Editing a nanobody against Paenibacillus Hfq

The target was Hfq, an RNA chaperone from Paenibacillus. The site covered the end of a helix, several strands and their adjoining loops, mixing hydrophobic patches with charged side chains.

Target sequence: MNEKNVNVQEYFLNQCRKREIPLKILLKNGVPVSGVLLYFDKFTILIQNNGKQSLLLKNIISTIIPLETIDLPIE

Starting nanobody: EVQLVESGGGLVQPGGSLRLSCAASGFLYPSDRLSWVRQAPGKGLEWVSYIFWSVDVMNYADSVKGRFTISRDNSKNTLYLQMNSLRAEDTASYYCARRRPYGPEFDVWGQGTLVTVSS

All structures and binding outcomes here came from prediction, and none was measured. Numbering runs sequentially along each chain, without an antibody scheme.

Initially, the binder's CDR1 met the target around Glu20, Pro22 and Glu68. CDR2 lay across Pro22, Ser34 to Val36 and the Asn49 loop, while CDR3 reached Arg19, Glu68 and Asp71. Each mutant was made from the best design so far, called the working design, and every edit was on the binder.

Carrying Ser31Leu/Pro101Gly, the binder was predicted to bind far worse than the working design. Ser31 had hydrogen bonded to the target's Glu68, and Pro101 had rested against its Ile21 and Glu68. No reliable pose emerged. Leucine cannot supply that side-chain bond and glycine loosens a loop, so either could have hurt.

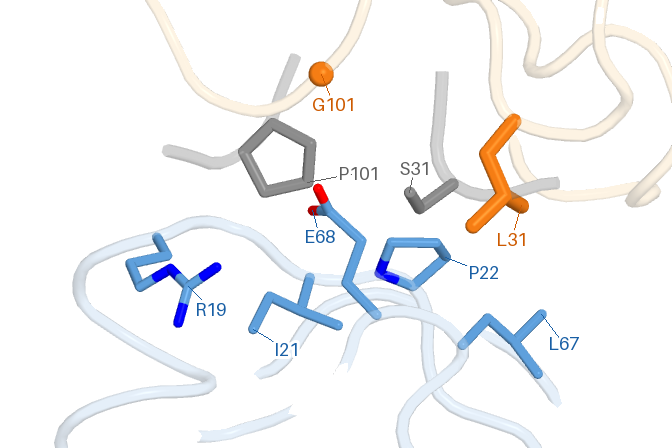
Ser31Leu/Pro101Gly near target Ile21, Pro22 and Glu68, with old side chains gray, new ones orange and target residues blue. The close-ups each come from a single predicted structure, whose polar contacts are dashed; the text follows the consensus of the predictions, so the two can differ.

In the Arg99Tyr/Tyr102Asp mutant, predicted recognition was much poorer than in the working design. Arg99 had only grazed the target's Glu20, while Tyr102 had lain against its Arg19, Glu68 and Asp71. The mutant could not be placed confidently. Removing a positive charge and adding a negative one plausibly suited this acidic patch badly.

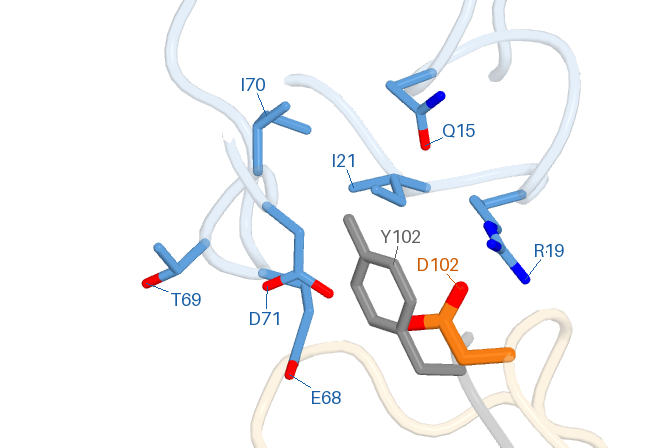
Tyr102Asp overlaid on the earlier pose, near target Arg19, Glu68 and Asp71.

For Asp56Gly/Tyr102Phe, the computed result was a large loss, with no dependable pose. Asp56 had bonded to the target's Asn49 through its own backbone, which glycine retains but makes more flexible. Phenylalanine lacks the hydroxyl available to Tyr102 for bonding to the target backbone at Thr69 and Asp71. The two effects could not be separated.

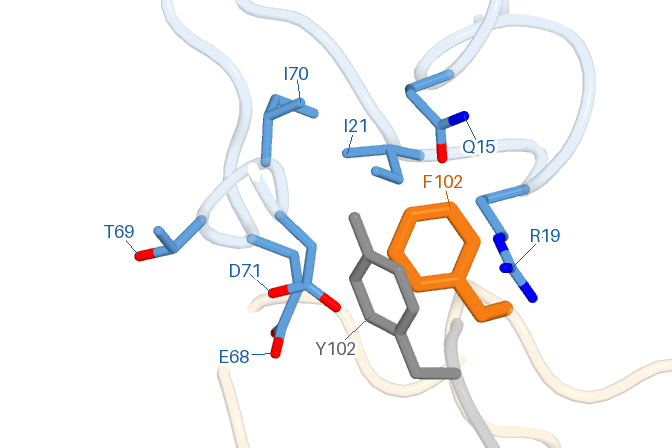
Tyr102Phe overlaid on the earlier pose, near target Glu68, Thr69 and Asp71.

Comparing Arg33Asn/Asp56Ile with the working design, the predicted advantage lay heavily with the working design. Arg33 had formed a salt bridge with the target's Glu20, which a short, neutral asparagine cannot replace. Isoleucine may also have strained the backbone at 56, though the pose was too uncertain to tell.

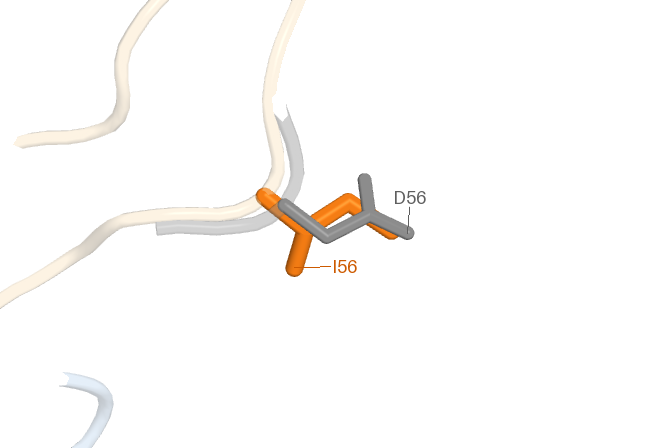
Asp56Ile, with no target residue close enough to draw.

With Asp56Leu/Val57His, the binder was expected to bind far worse, and its placement was unresolved. Val57 had fitted against the target's Ser34, Gly35 and Asn49. A polar ring may have fitted poorly there, although Asp56 was replaced too.

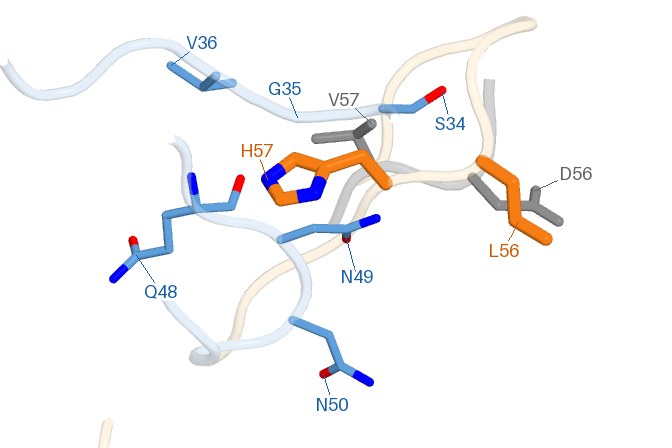
Asp56Leu/Val57His overlaid on the earlier pose, near target Ser34, Gly35 and Asn49.

In Asn59Ala/Tyr102Glu, modelled recognition was poorer than in the working design, again without a trustworthy pose. Alanine could not keep Asn59's hydrogen bond to the target's Gln48. Glutamate put an acid where Tyr102 had touched the target's Glu68 and Asp71, so repulsion may have contributed.

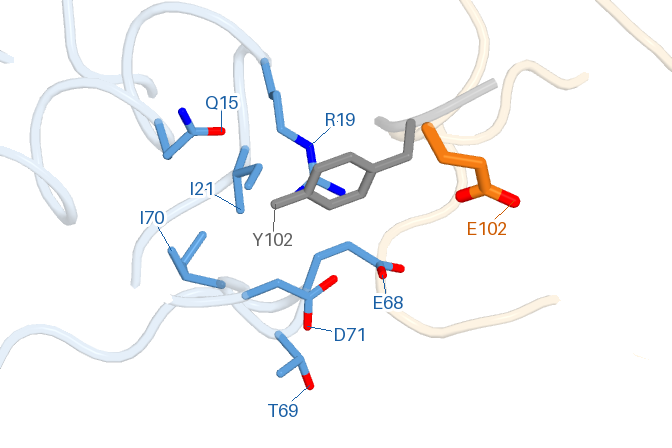
Tyr102Glu near target Arg19, Glu68 and Asp71.

For Arg33Lys/Val57Leu, the prediction was a steep loss, and no convincing complex formed in the model. Lysine kept the charge that had paired with the target's Glu20, but lacks arginine's forked bonding group. Leucine stayed hydrophobic but branches farther from the backbone than valine. Shape may have mattered at either position.

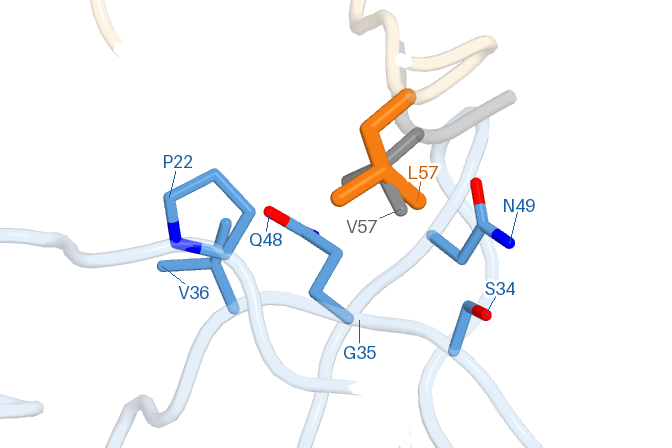
Val57Leu near target Ser34, Gly35 and Asn49.

Between Val55Ala/Pro101Ile and the working design, the prediction strongly favored the working design. Val55 had leaned on the target's Lys24 and Leu67, and alanine offers less surface for that. Isoleucine removed the proline ring that may have shaped CDR3 beside the target's Ile21 and Glu68. Without a settled pose, both explanations remained guesses.

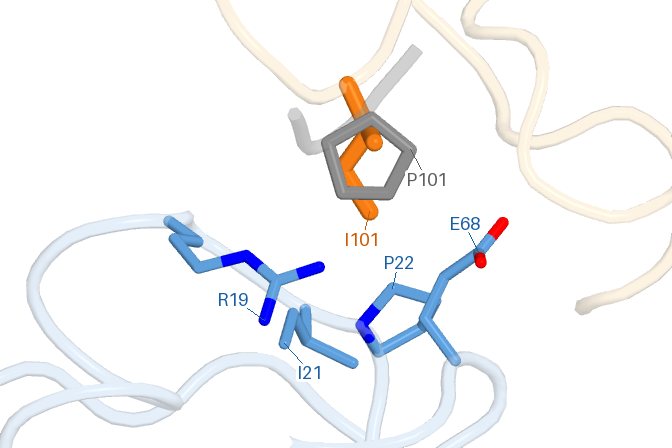
Pro101Ile near target Ile21 and Glu68.

Carrying Phe52Tyr/Val57Ile, the binder was predicted to bind better than the working design. Tyr52 kept phenylalanine's packing against the target's Pro22 and Val36 and added a hydrogen bond to its Glu20 backbone. Ile57 kept valine's contacts and also reached Pro22. Each edit extended a side chain while preserving its basic shape, which probably let it add to an existing fit. Both were carried into the new working design.

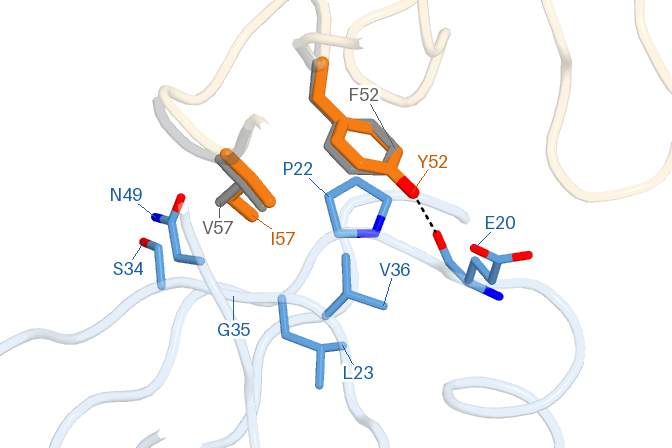
Phe52Tyr/Val57Ile near target Glu20, Pro22, Ser34 and Val36.

In the Ser31Tyr/Tyr52His mutant, predicted recognition was far poorer than in this new working design, with no credible pose. Tyrosine may have crowded the spot where little Ser31 met the target's Pro22, Leu67 and Glu68. Histidine, shorter and more polar than Tyr52, would be less able both to cover Val36 and to reach the Glu20 backbone.

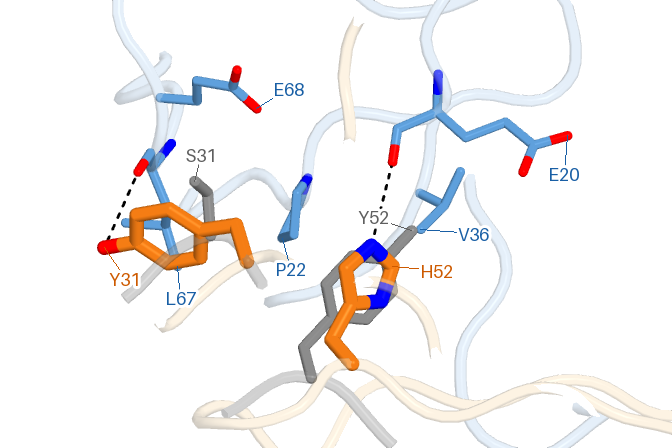
Ser31Tyr/Tyr52His near target Glu20, Pro22, Val36 and Glu68.

For Arg33Gln/Met58Thr, the computed result was a major loss, and the pose was undetermined. Glutamine lacked the charge for the salt bridge to the target's Glu20. Met58 had touched the target's Asn50 and bonded through its backbone to Asn49 and Asn50, an arrangement that threonine's branching could have disturbed.

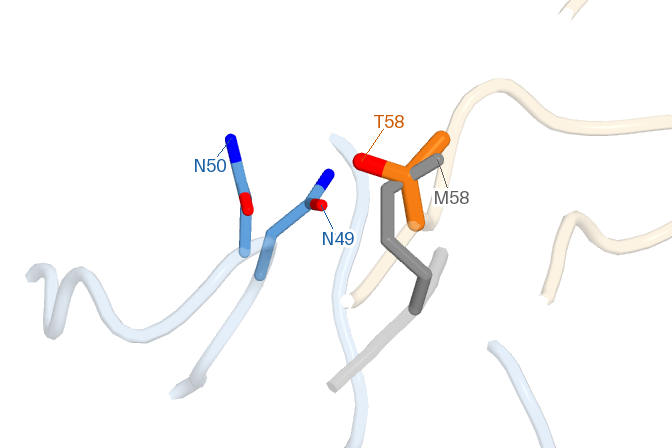
Met58Thr near target Asn49 and Asn50.

Comparing Ser54Gly/Tyr102Gly with the working design, the predicted advantage went to the mutant. Position 54 stayed peripheral, now brushing the target's Lys24 as well as Leu67. Gly102 gave up tyrosine's packing and its bond to the target's Asp71 backbone, but bonded backbone to backbone with Arg19. The binder's Arg99 traded a bond to that Arg19 backbone for a salt bridge with Glu20, and Pro101 left the target's Ile21. Glycine may have let CDR3 settle differently, though neither edit was tested alone. Both joined the working design.

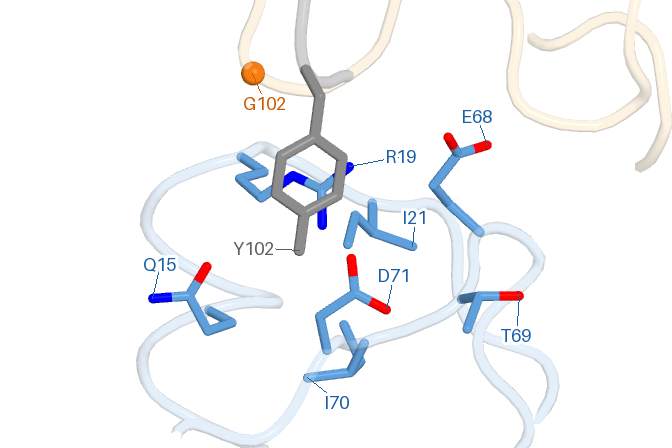
Tyr102Gly near target Arg19, Ile21, Glu68 and Asp71.

With Asp56Glu/Arg100Lys, the binder was predicted to bind far worse than the updated working design. Glu56 kept the backbone bond to the target's Asn49. Lys100, however, held no steady contact where arginine had formed a salt bridge with the target's Glu68, and Pro101 slipped off Glu68 too. This suggested that charge alone was insufficient at 100, although the edit at 56 could not be cleared.

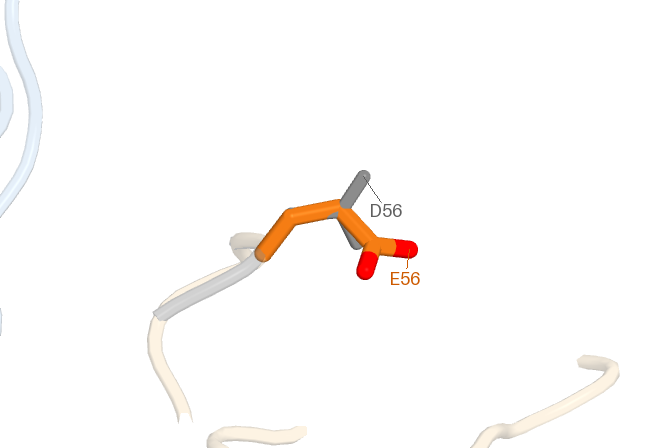
Asp56Glu, with no target residue near enough to show.

In Tyr52Phe/Gly54Gln, modelled recognition was much poorer. Phe52 still covered the target's Pro22 and Val36 but lost the bond to its Glu20 backbone. Gln54 merely skimmed the target's Lys24, and the binder's Ser31 lost its packing against Glu68. This was consistent with a useful hydroxyl at 52, but added bulk at 54 may have shared the blame.

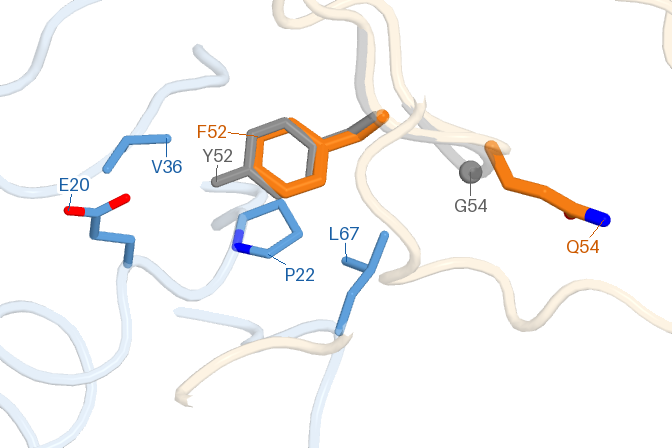
Tyr52Phe/Gly54Gln near target Glu20, Pro22, Val36 and Leu67.

For Asp56Ser/Ile57Asn, the predicted result was a large loss. Asn57 made hydrogen bonds to the target's Asn49 and the Asn50 backbone, but abandoned isoleucine's packing on Pro22, Ser34 and Gly35. The backbone bonds from binder positions 56 and 58 shifted from Asn49 to Asn50, and Val55 came away from the target's Lys24 and Leu67. CDR2 seemed to have slid, gaining polar contacts that did not repay the lost packing.

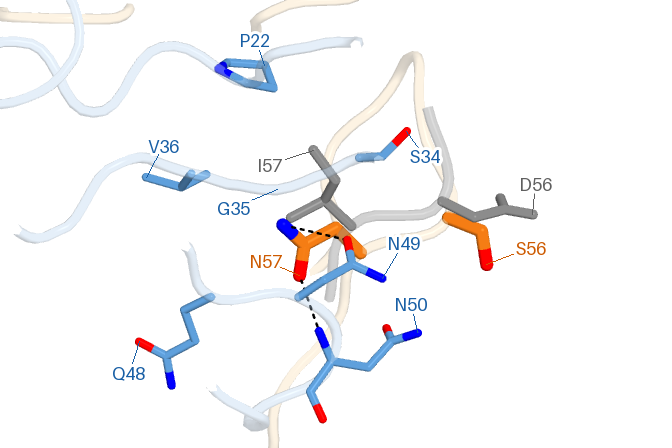
Asp56Ser/Ile57Asn near target Pro22, Ser34, Asn49 and Asn50.

Between Arg33Asn/Tyr52Gly and the working design, the computed advantage was overwhelmingly the working design's, and the mutant had no reliable pose. The edits removed the side chains that had held the target's Glu20 by a salt bridge and a bond to its backbone. Losing the ring over Pro22 and Val36 probably compounded this.

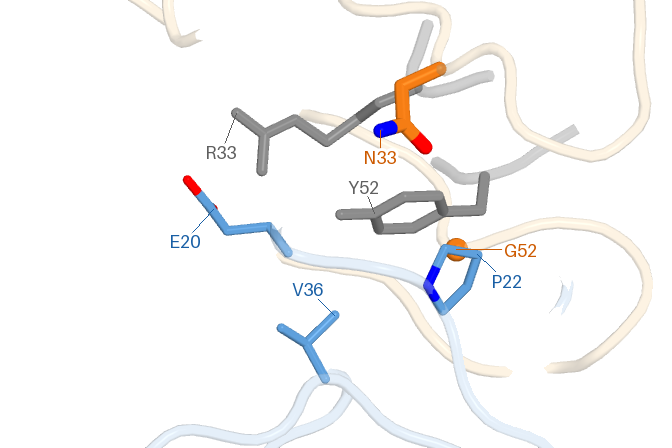
Arg33Asn/Tyr52Gly overlaid on the earlier pose, near target Glu20, Pro22 and Val36.

The best design overall carried Phe52Tyr/Ser54Gly/Val57Ile/Tyr102Gly. It was predicted to bind far better than the starting nanobody, with a confidently modelled interface.

Final sequence: EVQLVESGGGLVQPGGSLRLSCAASGFLYPSDRLSWVRQAPGKGLEWVSYIYWGVDIMNYADSVKGRFTISRDNSKNTLYLQMNSLRAEDTASYYCARRRPGGPEFDVWGQGTLVTVSS

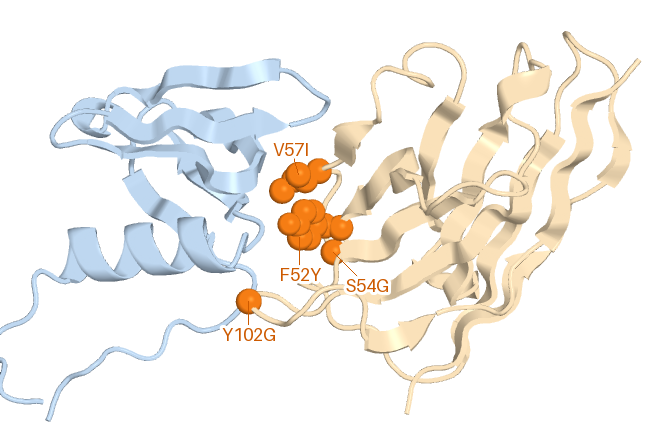
The whole final complex, with the target pale blue, the binder pale orange and side chains that differ from the start as orange spheres.

For this target, the predictions favored a hydrophobic center flanked by arginines. On the binder, that meant Tyr52 over the target's Pro22 and Val36 with its hydroxyl reaching the Glu20 backbone, Ile57 against Pro22, Ser34 and Gly35, and Val55 against Lys24 and Leu67. Arg33 and Arg99 paired with the target's Glu20, while Arg100 paired with Glu68, supported by a small, polar Ser31 and a rigid Pro101. Backbone bonds from Asp56 and Met58 held the target's Asn49 loop, and glycine was favored at 54 and 102, where it allowed a backbone bond to Arg19 in the latter case.

The predictions disfavored replacing those arginines (even with lysine at 33 or 100), acids at 102, bulk at 31, smaller residues at 52, polar residues or leucine at 57, and every replacement tried for Asp56. Since all edits came in pairs, these preferences are inferences about individual positions.